A tyrosine in a loop marks one end of the binding site on the target, a DUF4258 domain-containing protein from an unclassified Emticicia. The rest of the site lies mostly along strands, and the binder is a 73-residue minibinder. Every structure and every change in binding described here comes from computation, not experiment.

Target sequence: MKKPHKTMITVEEQIDQLTEGDEIIVTSKPIPVYQTQPLPEQGRFLQHRFTESDKHPLWIEIIQPRGNRKITMTFPIANIQAITIIE

Starting binder: DDAVDEILDRRGYSEPQERRVARRAVRFVRRRGIDLAVESLFDAVPILRDADDGSPEAIDRETDAYLERVFRR

Here is the predicted structure of the unmutated complex.
Amino acid sequence: MKKPHKTMITVEEQIDQLTEGDEIIVTSKPIPVYQTQPLPEQGRFLQHRFTESDKHPLWIEIIQPRGNRKITMTFPIANIQAITIIE
Amino acid sequence: DDAVDEILDRRGYSEPQERRVARRAVRFVRRRGIDLAVESLFDAVPILRDADDGSPEAIDRETDAYLERVFRR
């Protein structure tokens, strides 16, 4: 947060800018001890999710195809290491 | 069991499909001997749902596959 502070946007700021239908890659933080690499997941951004007690979203959702069906993945924002928007 | 349910309530996982997937994740880590607190698990792993509210068995398979990727080393 300290080193590149003015010319870079935070993951939270990237998430705020997402709109339904954006093709994105959500990269989760690796779990210490159990993972040595992050897990990227690609899908179409669906929505932000909130609880009633928070003014900003706690999760984001994407849709991924699975052959002839689709799944929704709901990611806790606190665990997101990076968002990549595919143009 | 009751402790897990309290955590699920605090996390807002109120829908049956969400709870099913969350409980399956807890069972997965316990059976594999993974030493991770339940709250840390729910911070780390996305919840999967069938977009068309389809087969619970299909979502179970997707959940297992994802957890294998997370905890495979």

In the starting model, binder I34 and F71 rest against that tyrosine, Y34. The binder's short strand pairs with the target's backbone around T72, and its fourth helix runs from target R66 to L39. All mutations are in the binder, and each trial is compared with the parent sequence, the best design up to that point.

## Trial 1

Q: What does D43E+I47E, in helix 3 and the strand, do to the starting binder?

A: It is predicted to be severely damaging. D43 only grazed target P76 and N79, while I47 formed a backbone hydrogen bond with target T74. Glutamate favors strands less than isoleucine and might weaken that pairing, but the variant has no reliable pose to inspect.

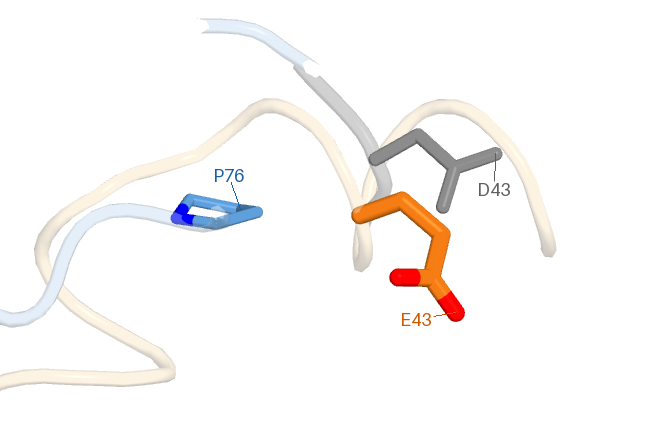
D43E is overlaid on the parent's pose near target P76, with the old side chain gray, the new one orange and target residues blue. Here and below, any dashes link polar atoms that lie close in one sampled model; only those that persist from model to model count as bonds in the text.

## Trial 2

Q: How does Y13V+E62D, in a loop and helix 4, fare?

A: Predicted affinity is higher, and this becomes the parent sequence. E62 formed a salt bridge with target R66, whereas the shorter D62 bridges to both R66 and R69, and binder A58 now meets target R69 too. V13 gives up a faint contact with target W59. Binder R49 loses both a repulsive approach to target R49 and a salt bridge to E61. Better charge pairing at 62 is a plausible cause, though neither mutation is tested alone.

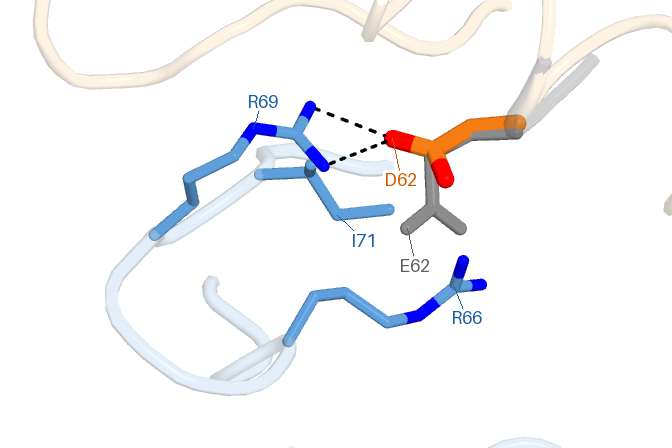
E62D is shown with target R66, R69 and I71.

## Trial 3

Q: What follows from D43E+Y66R, in helices 3 and 4?

A: The predicted effect is strongly negative. E43 gains a hydrogen bond involving the backbone with target N79. Binder R66 keeps the tyrosine's contacts with target L39, E41 and M73 and adds a salt bridge to E41. These gains do not explain the result, though a ring may suit the partly nonpolar patch better than a flexible charge.

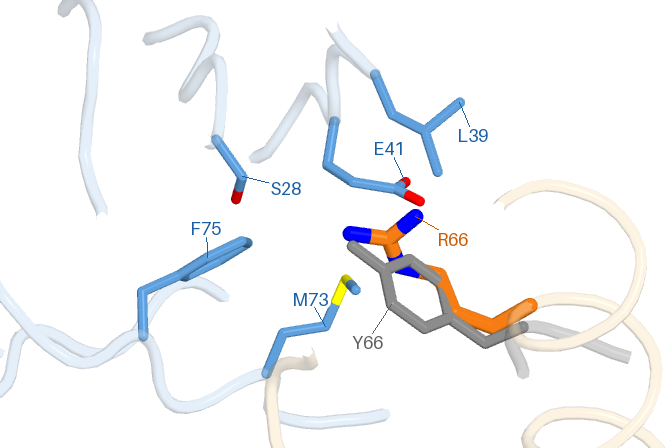
Y66R is shown among target L39, E41, M73 and F75.

## Trial 4

Q: How does helix 4 respond to D62S+V70L?

A: Predicted affinity is lower. Serine replaces the salt bridges to target R66 and R69 with a hydrogen bond to R66. L70 keeps valine's contacts with target I31 and L39 and reaches T36, while binder A51 leaves target I71. The lost charge is the likelier cost.

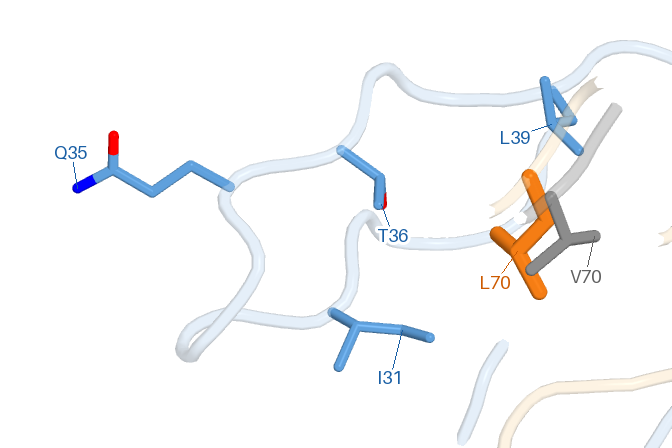
V70L is shown with target I31, Q35, T36 and L39.

## Trial 5

Q: And D62S+R69E, in the same helix?

A: Predicted affinity is much lower. S62 loses the arginine salt bridges and merely brushes target I71. Binder R69 had paired with target E41, but E69 carries the same charge as that residue and only skims L39. Losing charge pairing at both ends of the helix probably compounds the harm.

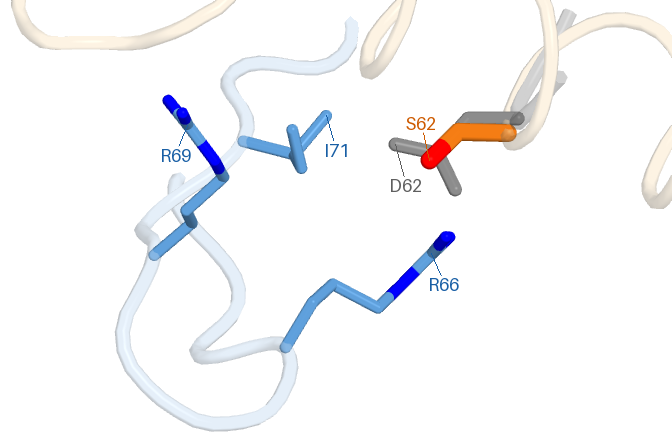
D62S is shown near target R66, R69 and I71.

## Trial 6

Q: What comes of L48F+A58T, in the strand and helix 4?

A: The predicted effect is negative. F48 still lies against target I71 and M73, and T58 against target R69. However, binder D50 loses its salt bridge to target R69, binder I59 leaves I71, and the R49 residues of the two chains come close again. The added bulk may displace its neighbors.

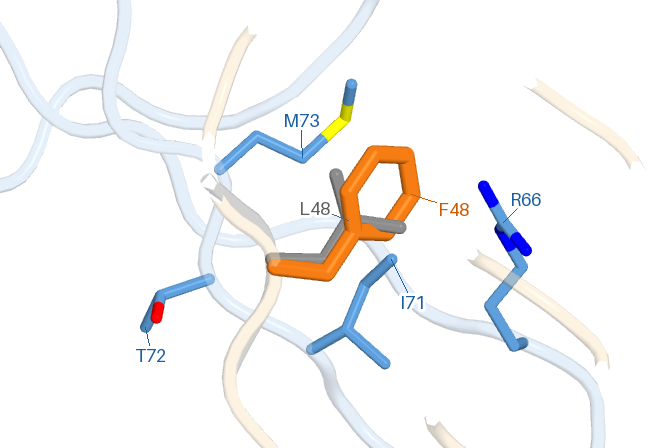
L48F is shown with target R66, I71, T72 and M73.

## Trial 7

Q: What does D50Q+A51Q do at the end of the strand?

A: It is predicted to be tolerated, with no clear gain, so the parent stays. Q50 trades the salt bridge to target R69 for a hydrogen bond. Q51 keeps the backbone bond to target K70, touches I63 in place of I71, and hydrogen-bonds to T72. The new contacts may offset the lost charge.

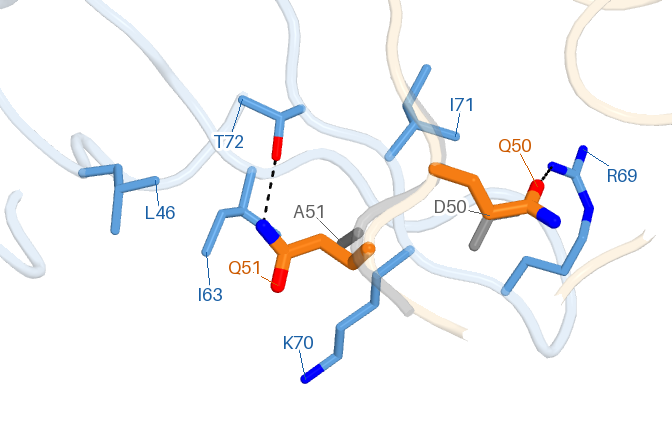
D50Q and A51Q are shown with target I63, R69, K70, I71 and T72.

## Trial 8

Q: How does F42W+I47S, in helix 3 and the strand, compare with the parent?

A: It is predicted to be highly damaging. F42 had little contact with target P76, whereas I47 paired with the backbone of target T74. As in trial 1, no dependable pose emerges. A branched, nonpolar side chain at 47 may hold the strand in shape, although the tryptophan could also disturb the fold.

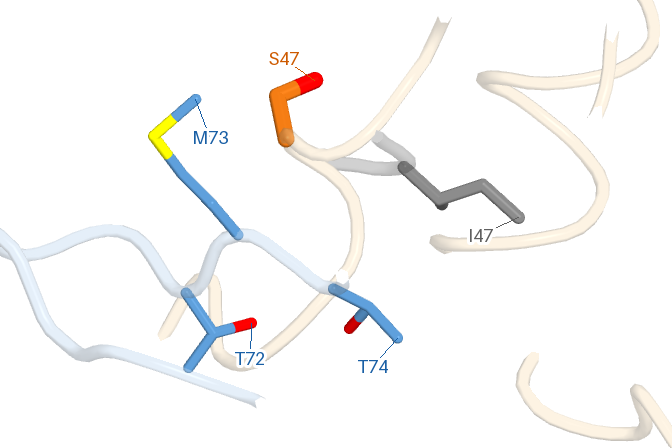
I47S is overlaid on the parent's pose beside target T72, M73 and T74.

## Trial 9

Q: What is the result of F42L+R69I, in helices 3 and 4?

A: Predicted affinity is essentially unchanged, and the parent is kept. L42 skims target P76 as phenylalanine did. I69 gives up the salt bridge to target E41 and settles against L39, so nonpolar contact can apparently stand in for the charge pair.

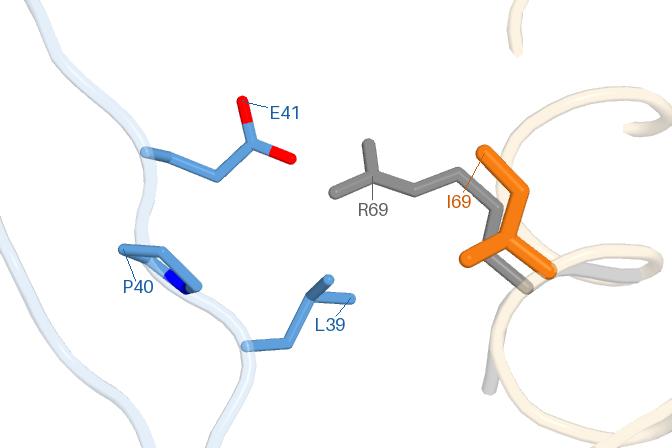
R69I is shown with target L39, P40 and E41.

## Trial 10

Q: How does V45W+R49K, just before and within the strand, perform?

A: The pair lowers predicted affinity. W45 loses valine's light touch on target I31 and remains at the fringe of P76. K49 preserves the backbone bond to target T72. Such small contact changes leave the decline unexplained.

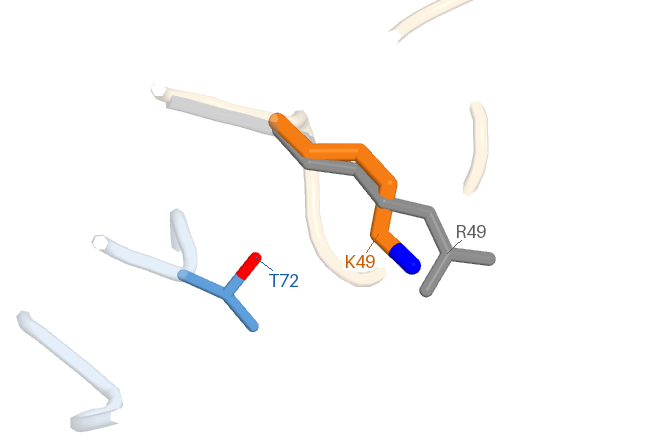
R49K is shown beside target T72.

## Trial 11

Q: What happens with I59L+R72P, in helix 4 and the tail?

A: The pair is predicted to be advantageous and becomes the parent sequence. L59 leaves target I71 and just reaches target R69, while P72, like the arginine before it, grazes Y34. Binder A51 also leaves I71, but binder R69 gains a hydrogen bond to the backbone of target P40. Direct contacts say little here; leucine's preference for helices or a stiffer tail may help seat the binder.

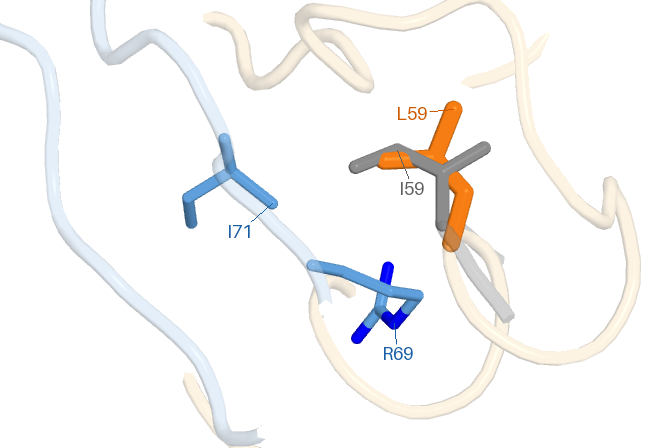
I59L is shown with target R69 and I71.

## Trial 12

Q: Where does D50E+L59Q, in the strand and helix 4, lead?

A: Predicted affinity is lower. E50 retains the salt bridge to target R69, while Q59 has no lasting target contact. Despite some new packing elsewhere, binder P46, A58 and Y66 lose touch with target M73, R69 and L39, respectively. A polar residue at 59 may support the helix less well.

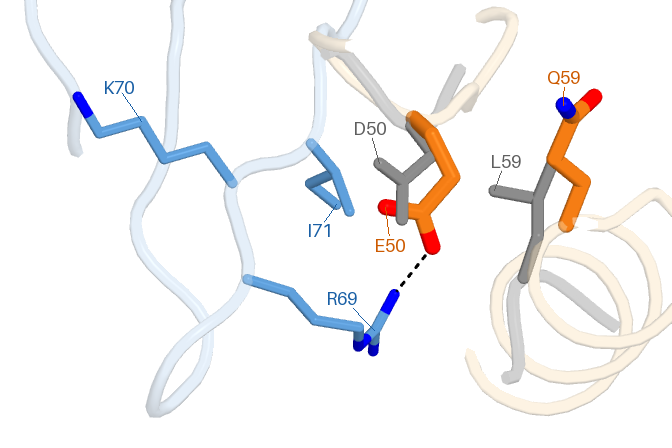
D50E and L59Q are shown with target R69, K70 and I71.

## Trial 13

Q: What is the effect of A44P+R69K, in helices 3 and 4?

A: The predicted effect is negative. P44 still touches target I31 but loses the backbone hydrogen bond to N79; proline has no amide hydrogen and can distort a helix. K69 keeps target L39 and the E41 salt bridge but drops the bond to P40. Either loss could contribute.

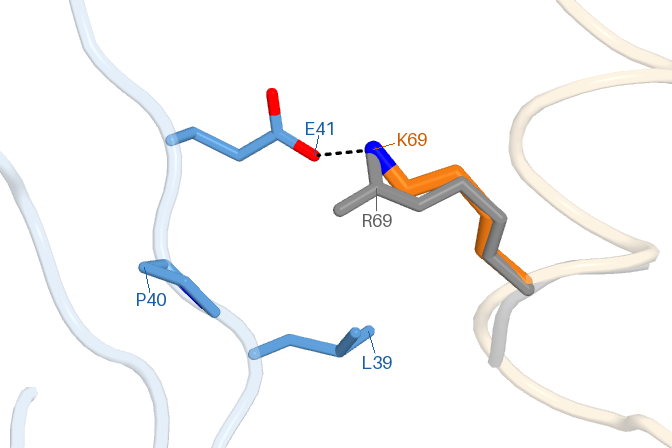
R69K is shown with target L39, P40 and E41.

## Trial 14

Q: How do the loop mutations D35E+P46M fare?

A: Predicted affinity falls sharply. E35 loses the backbone hydrogen bond with target Y34. M46 keeps proline's contacts with target M73 and F75 and extends to E41, but the pose shifts and binder Y66 loses L39, E41 and M73. Methionine may be intruding on the tyrosine's space.

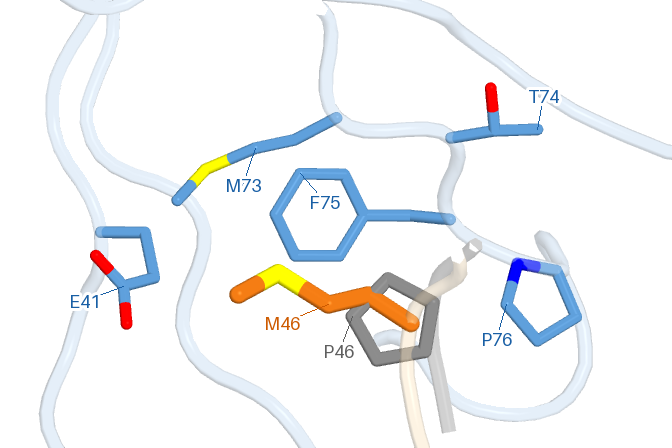
P46M is shown with target E41, M73, F75 and P76.

## Trial 15

Q: What does I34F+F71E, in a loop and the tail, bring?

A: The predicted effect is strongly negative. Both new residues touch target Y34, as do binder V29 and L67 now. Yet E71 loses phenylalanine's contact with target I31, and the hydrogen bonds from binder D35 to Y34 and binder R69 to P40 disappear. A carboxylate is probably a poor cover for this nonpolar surface.

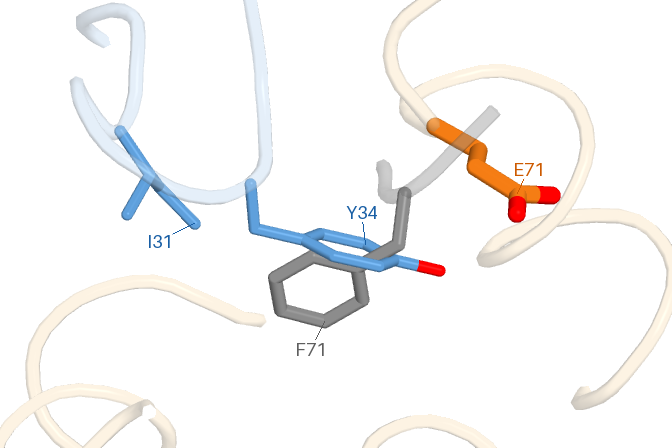
F71E is shown with target I31 and Y34.

## Trial 16

Q: What about R69L+F71R, in helix 4 and the tail?

A: This is predicted to be very damaging. L69 keeps none of the contacts with target L39, P40 and E41, and R71 leaves target I31 and Y34 to graze T36. Since a nonpolar residue at 69 was tolerated in trial 9, on an earlier parent, suspicion falls mainly on the loss of F71.

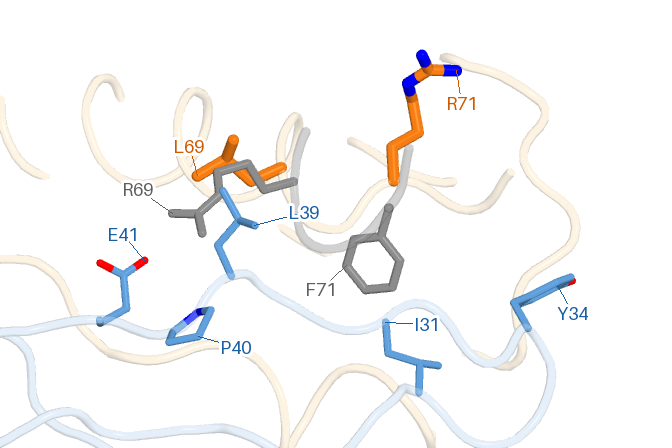
R69L and F71R are shown with target I31, Y34, L39, P40 and E41.

## Trial 17

Q: How does D35G+R69K, in a loop and helix 4, turn out?

A: It is predicted to be tolerated without improving on the parent, which stays. G35 keeps the backbone hydrogen bond with target Y34, which needs no side chain. K69 again holds target L39 and E41 without the P40 bond, suggesting that A44P was the costlier mutation in trial 13.

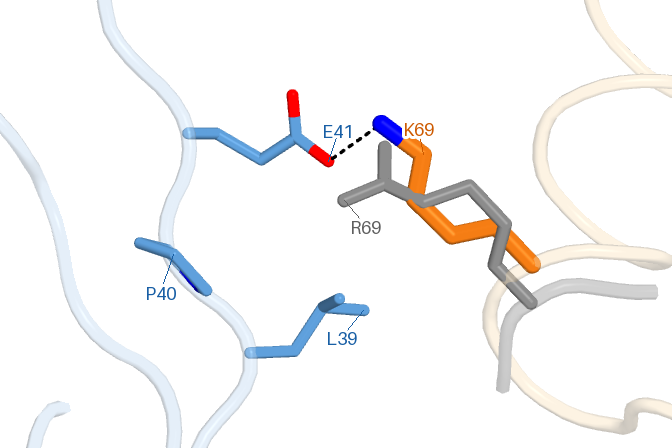
R69K is shown beside target L39, P40 and E41.

## Trial 18

Q: What does D43K+D62N do in helices 3 and 4?

A: Predicted affinity is far lower. K43 stays at the margin of target P76 and N79. N62 resembles aspartate but is neutral, leaving a hydrogen bond to target R66 in place of the salt bridges, and binder A58 loses target R69. This again points to the charge at 62, although every variant altering D43 also fares badly.

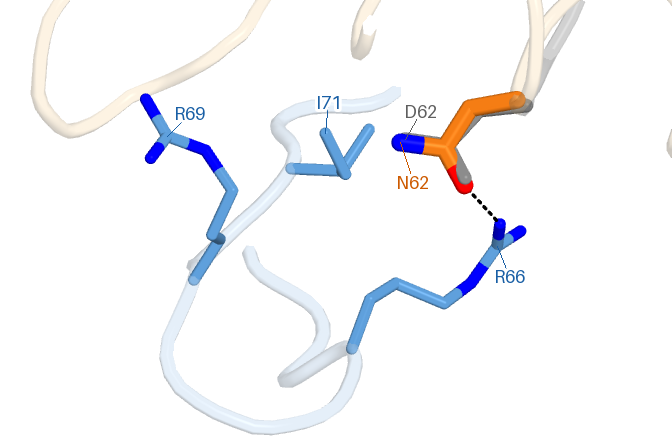
D62N is shown with target R66, R69 and I71.

## What the target wants

The best design comes from trial 11 and carries Y13V+E62D+I59L+R72P. Its predicted affinity is much higher than that of the starting binder, and its interface is modelled with confidence.

Final binder: DDAVDEILDRRGVSEPQERRVARRAVRFVRRRGIDLAVESLFDAVPILRDADDGSPEALDRDTDAYLERVFPR

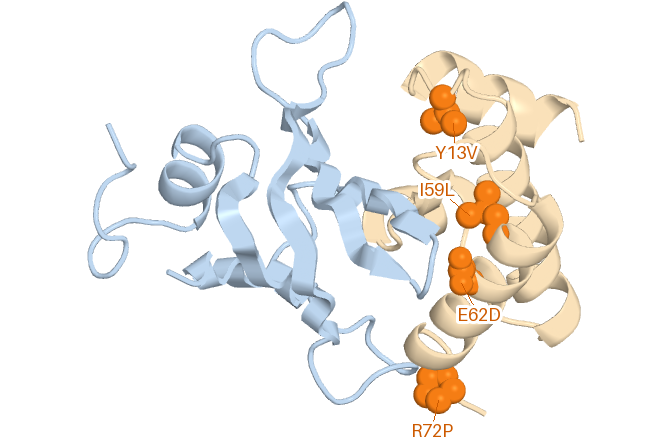
The whole final complex is shown with the target pale blue, the binder pale orange and side chains that differ from the start as orange spheres.

The predictions favor a binder whose residues 47, 49 and 51 pair with the backbone of target T74, T72 and K70. Around that pairing, they favor nonpolar I47, compact P46 and L48 over target M73, and the Y66 ring against target L39, E41 and M73. The target's I31 and Y34 are best covered by nonpolar side chains, especially binder F71, with A44 bonding to target N79.

Target R66 and R69 call for an acid at binder 62, preferably aspartate. Binder 69 is more flexible, with arginine, lysine and isoleucine all appearing in designs that hold their predicted affinity, and glutamine is tolerated at 50 and 51 together.

Because mutations always came in pairs, individual blame remains an inference. Still, the models argue against a neutral residue at 62, an acid at 69, a charge at 66 or 71, a polar residue at 47, proline at 44, extra bulk at 46 or 48, and replacing D43.